# Side-chain replacements in a minibinder for THEM4

The target is the acyl-coenzyme A thioesterase THEM4 from Brevibacterium.

Target sequence: MALSEMDAFEALEALKKVKRDPEQVAAWSDMIYEFVRTQDLIARANPPVEEIRQITEHLRAINQSAEKYEADELHRLWRVSRSDKQRGQALLPKFTQTHKDDDGVFSVHLRFGAYYLGANRVVHGGAQALAFDEGLGYMIMASDQPYSRTAYIKTEFRAPTPVDVDLIMRGWIEKVDGRKTFVRGELVWEDTVCTTVEGLWIALKPGHR

Starting binder sequence: MSRIKVDGLSFEVDIEEIREGFASVLGTLEIDGEEYLVDVIVYKQKDPNIANVKVFFGDRELLPFKINLEDVN

All structures and effects on binding described here are computed predictions rather than measurements.

## I41V and Y43K

What happens when the binder's fourth strand takes I41V and Y43K? Predicted binding is greatly reduced. In the parent sequence, I41 rests against target M141 and A142, while Y43 covers A142 and S143 and hydrogen-bonds to S143 and D144. The mutant cannot be placed reliably on the target. A shorter aliphatic chain and a flexible cation may fill this patch poorly, and neither is kept.

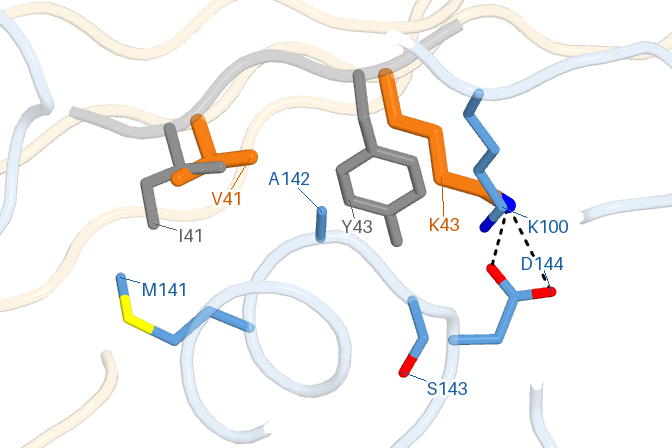
Y43K and I41V near target M141, A142, S143 and D144, with old side chains gray, new ones orange and target residues blue. Each close-up shows one of several predicted models, with close polar atoms joined by dashes; the text follows the consensus of the predictions, so the two can differ.

## D7N and A23V

How does the binder respond to D7N in a loop and A23V in the third strand? Predicted binding is improved. Binder position 7 has no lasting contact before or after, and V23 only grazes target D84. Nearby, binder S24 now leans against target Y138. These small shifts do not clearly explain the gain. Both replacements enter the parent sequence.

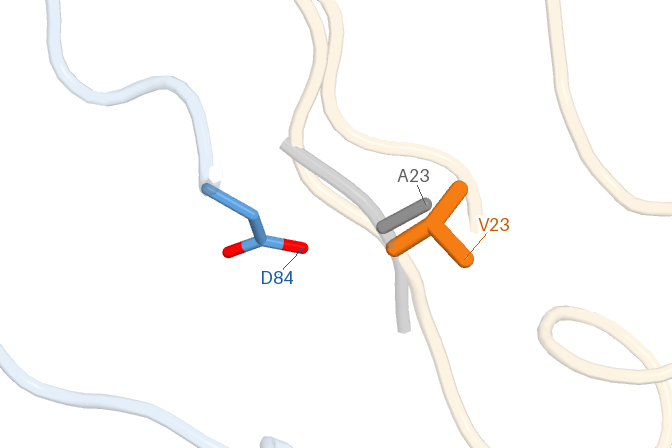
A23V beside target D84.

## S24A and R60Q

What follows from S24A in the third strand and R60Q in a loop? This mutant has reduced predicted binding. Alanine preserves the backbone pairing with target D84 but lacks the hydroxyl that bonded to R82 and Y138. Binder R60 lay along target A11, A14 and R209, whereas glutamine reaches only A11. The lost contact may outweigh any relief from separating two arginines. The parent sequence stays.

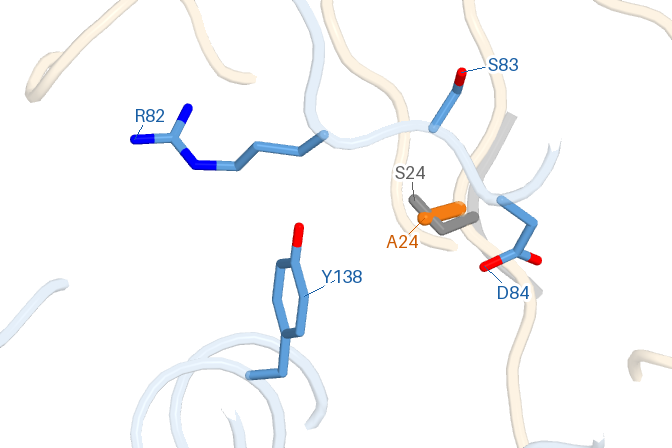
S24A among target R82, S83, D84 and Y138.

## E20A, F22A and S24A

What do the alanine replacements E20A, F22A and S24A do together? They improve predicted binding. Binder F22 touched target T98, H99, F106, Y138 and A142, a patch that A22 merely skims. In the binder's first helix, position 20 trades a backbone bond to target H99 for backbone pairing with K100, while A24 still pairs with D84.

Smaller side chains may let the backbones settle together, although no single alanine can be credited. S24A has now appeared in both a loss and a gain, so its company matters. All three are carried forward.

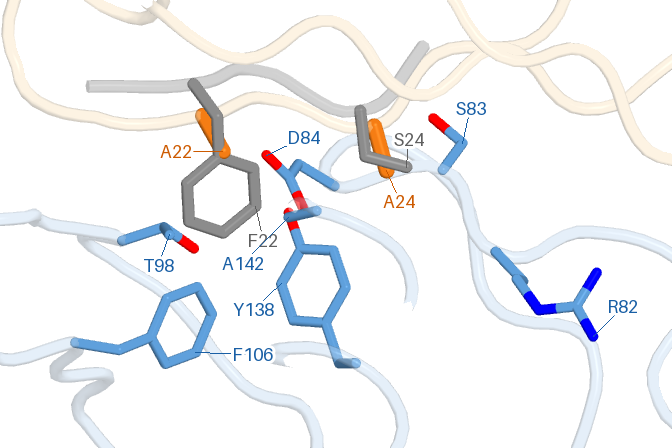
S24A and F22A with target R82, D84, T98, F106, Y138 and A142.

## E34V, D39S and Y43F

How does the fourth strand fare with E34V, D39S and Y43F? Predicted binding is reduced. Binder E34 and D39 formed salt bridges with target K19 and R82, respectively, and neither neutral replacement can do so. F43 still covers target A142 and S143, but without the hydroxyl its hydrogen bonds disappear. The combined loss of polar pairing is a plausible cause, and the parent sequence is retained.

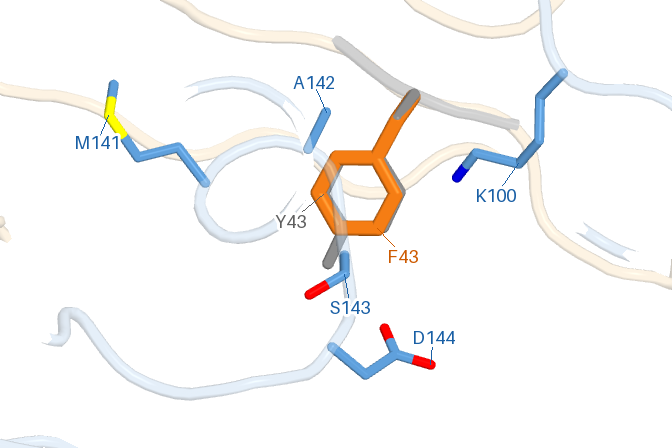
Y43F near target A142, S143 and D144.

## F56L and L63N

What comes of F56L in the fifth strand and L63N in a loop? Predicted binding is essentially unchanged. Binder F56 touched target M141 and Y147, and leucine keeps only Y147. L63 met target L3 and A8, while the polar asparagine finds no stable partner. These hydrophobic contacts seem dispensable, but neither replacement is adopted.

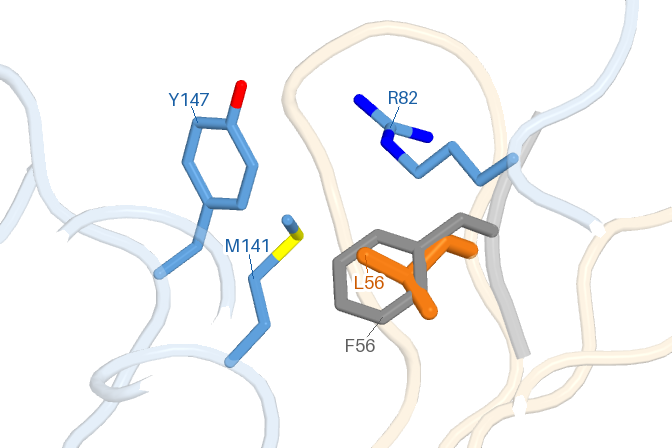
F56L beside target R82, M141 and Y147.

## K54R and E70S

What is the effect of K54R in the fifth strand, paired with E70S in a loop? The result is improved predicted binding. Binder K54 already hydrogen-bonded to the backbone of target M141, S143 and Q145. Arginine keeps these bonds, adds I140 and lies against M141.

This is the end of a target helix, where exposed carbonyls suit a broad, positively charged hydrogen-bond donor. Binder position 70 stays out of steady contact, so arginine is the likelier contributor, though it is not tested alone. Both join the parent sequence.

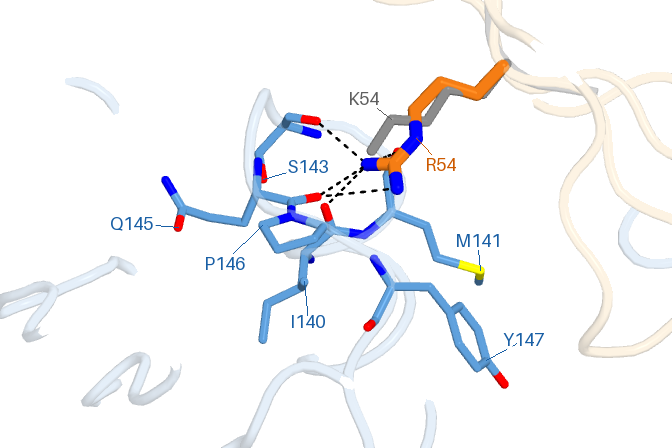
K54R with target I140, M141, S143 and Q145.

## E35D, I41L and F57W

Where do E35D and I41L in the fourth strand, with F57W in a loop, leave the binder? They leave predicted binding reduced. Binder position 35 remains marginal, and L41 meets target Y138, M141 and A142 as isoleucine did. W57 keeps target A14, L15, V18 and L74 and adds R20.

Elsewhere, however, the binder loses the D39 salt bridge to target R82 and the R54 bond to target I140. The altered shapes may nudge it out of register. None is kept.

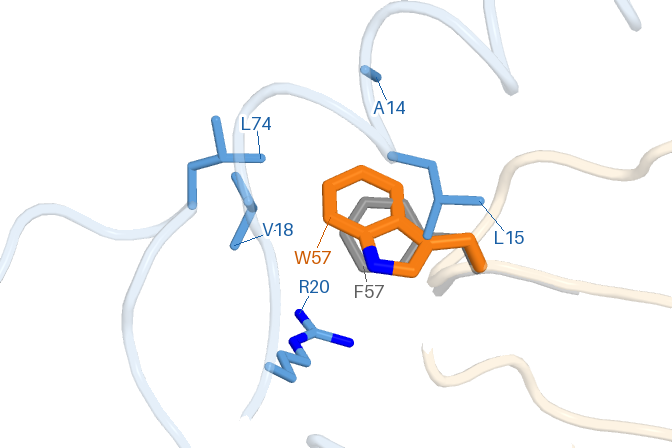
F57W among target A14, L15, V18, R20 and L74.

## Y43G and R60F

What happens when Y43G removes a ring from the fourth strand and R60F adds one to a loop? Predicted binding is reduced. Glycine gives up the tyrosine's hydrogen bonds and nearly all its contact, and binder N52 also loses its bond to target D144. F60 keeps target A11, A14 and R209 and adds E10, without the like charge. Any benefit there apparently fails to offset the missing tyrosine, and the parent sequence stands.

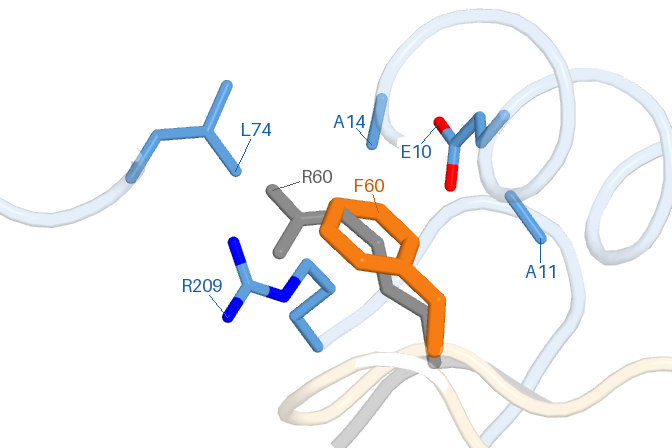
R60F near target E10, A11, A14 and R209.

## A24E and D39N

What if A24E and D39N move a negative charge from the fourth strand to the third? Predicted binding remains about the same. N39 loses the salt bridge to target R82 and bonds to the backbone of V80 instead. E24 takes over that salt bridge, although its backbone pairing with target D84 is lost. One acid may be substituting for the other. The mutant is not carried forward.

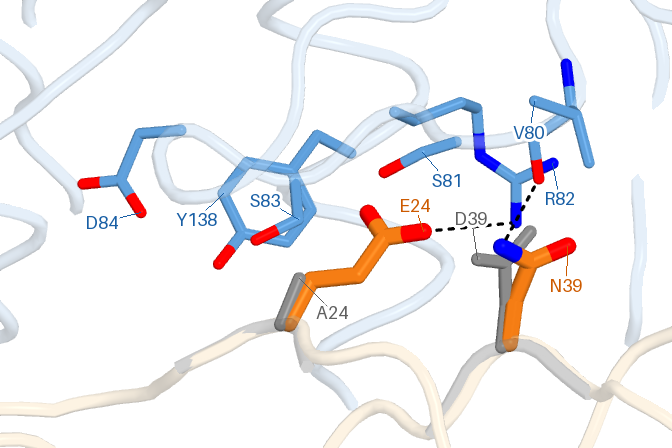
A24E and D39N around target V80, R82, S83 and D84.

## A20E, A24S and R54K

How does the binder fare when A20E, A24S and R54K restore three starting residues? Predicted binding is sharply reduced. Binder E20 still pairs with the backbone of target K100, and S24 even regains a bond to R82. Lysine, however, loses the I140 bond and the snug contact with M141. This fits a preference for arginine at binder position 54, although the other reversions may share in the drop. The parent sequence is retained.

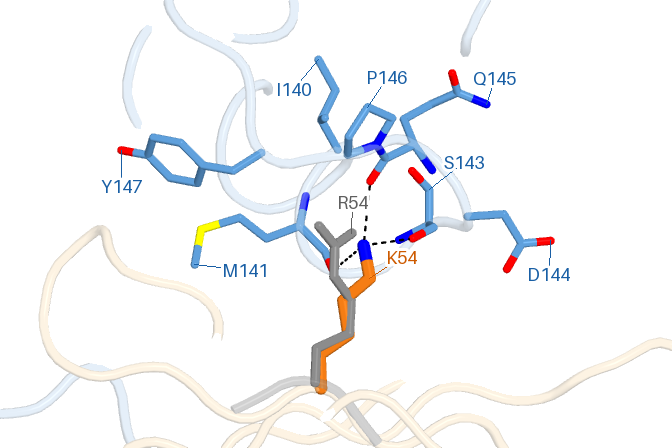
R54K with target I140, M141, S143 and Q145.

## G21L and E61L

What do two loop leucines, G21L and E61L, bring? A large reduction in predicted binding follows. Binder G21 sat lightly against target H99 and K100, whereas leucine meets Q97, and neighboring binder A20 loses its pairing with K100. L61 leaves target L3 and only brushes D7, A8 and A11. Glycine may permit a turn that leucine strains, shifting the backbone register. Both replacements are dropped.

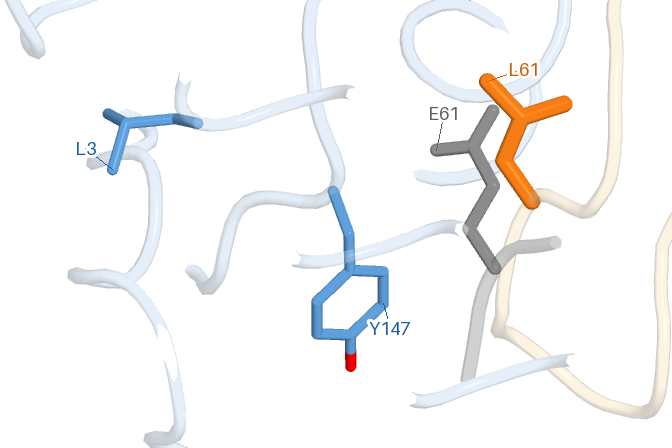
E61L near target L3 and Y147.

## V38I and L62P

What results from V38I in the fourth strand and L62P in a loop? Here predicted binding is greatly reduced. Despite being larger, I38 makes less contact with target L15 than valine did. Binder L62 nestled against target A11 and L12, while proline sits by Y147 instead. Its constrained backbone may reshape the loop, where binder F57 also loses target L74. The parent sequence stays.

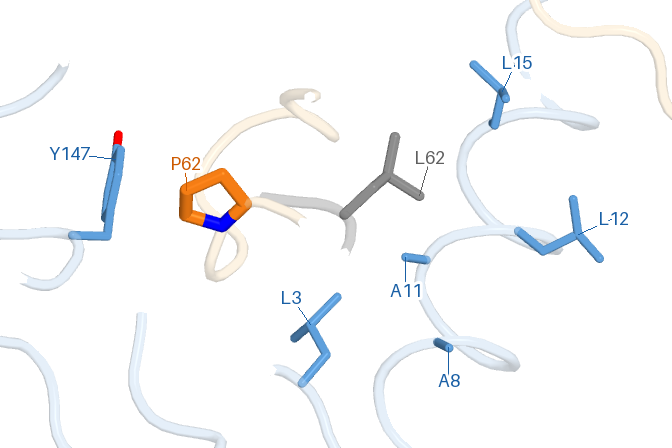
L62P with target A11, L12, L15 and Y147.

## Y36Q, R54E and L63V

What about Y36Q and R54E in the sheet, together with L63V in a loop? Predicted binding is severely reduced, and no dependable bound arrangement emerges. Binder Y36 had spread across target L15, K16 and K19, a surface glutamine is less suited to cover. Glutamate cannot donate the hydrogen bonds that R54 gave the target backbone. Since binder position 63 tolerated asparagine, L63V seems the least likely cause. None is adopted.

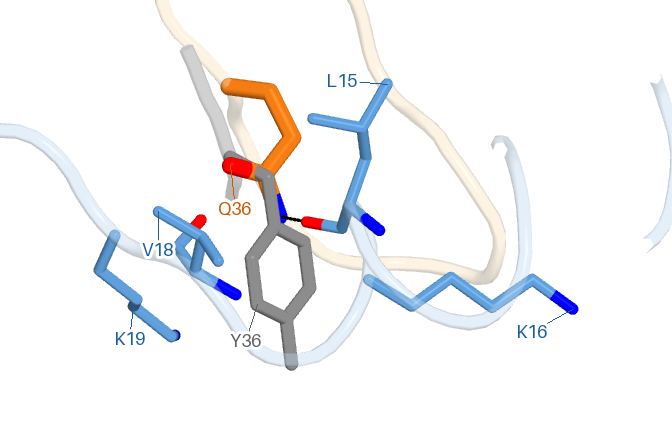
Y36Q beside target L15, K16, V18 and K19.

## L29F and L63F

How does the binder take L29F in the third strand and L63F in a loop? Predicted binding is practically unchanged. F29 makes fuller contact with target L12 than leucine did, while F63 keeps target A8 and loses L3. The extra aromatic bulk appears to be tolerated without benefit, so the parent sequence is kept.

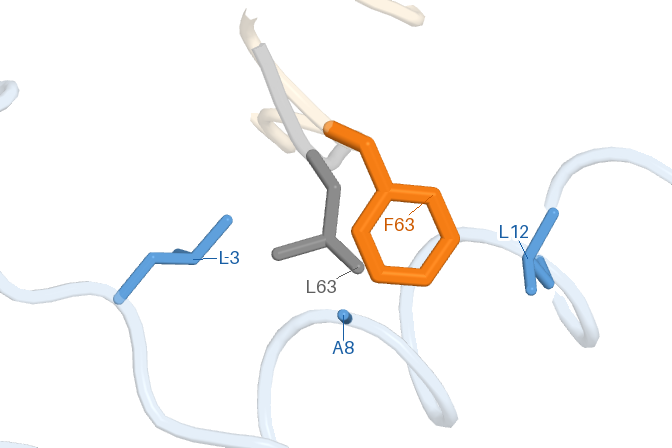
L63F near target L3, A8 and L12.

## D39E and R60Q

What happens with D39E in the fourth strand and R60Q in a loop? Predicted binding is strongly reduced, and the mutant's position on the target becomes uncertain. Glutamate keeps the charge of binder D39, but its extra length may spoil the fit against target S81 and R82. Glutamine is shorter than the arginine that spanned target A11, A14 and R209. R60Q also appeared in an earlier loss, but is never isolated. Neither is retained.

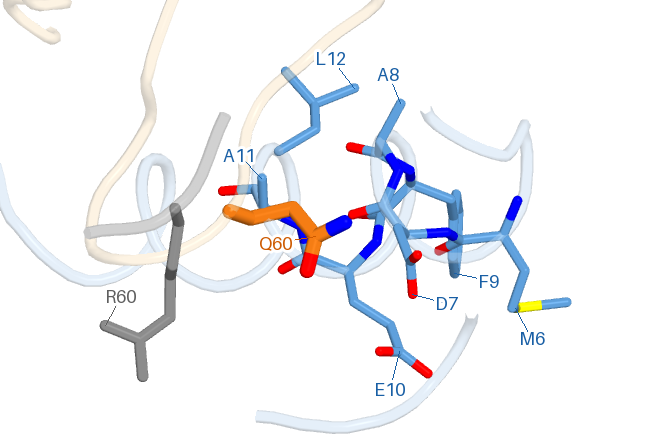
R60Q, drawn on the parent sequence's pose, near target D7, A8, E10 and A11.

## What the predictions favor

The best design carries D7N, E20A, F22A, A23V, S24A, K54R and E70S. Its modelled interface is confident, and predicted binding is greatly improved over the start.

Final binder sequence: MSRIKVNGLSFEVDIEEIRAGAVAVLGTLEIDGEEYLVDVIVYKQKDPNIANVRVFFGDRELLPFKINLSDVN

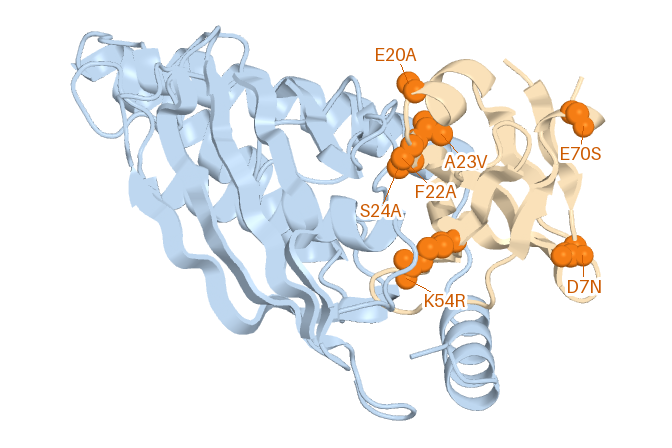
The final complex, with the target pale blue, the binder pale orange and side chains that differ from the start as orange spheres.

Around target I140 to Q145, the predictions favor arginine at binder position 54 to bond with the backbone, tyrosine at 43 to supply both a ring and a hydroxyl, and isoleucine at 41. They also favor small residues at binder positions 20 to 22, with backbone pairing from binder A20 to target K100 and from binder A24 to target D84. Target R82 appears to want a nearby acid, supplied by binder D39 or possibly by glutamate at 24, while target K19 pairs with binder E34.

Along the target helix bearing A11, L12, A14 and L15, the favored binder keeps hydrophobic Y36, V38, F57 and L62, together with the long R60 side chain. Binder positions 29, 56 and 63 seem more forgiving.

Because the replacements come in groups, these preferences remain inferences. The predictions argue against removing the tyrosines, reversing the charge at binder position 54, adding bulk at 21 or placing proline at 62, and against assuming that a chemically similar side chain will fit equally well.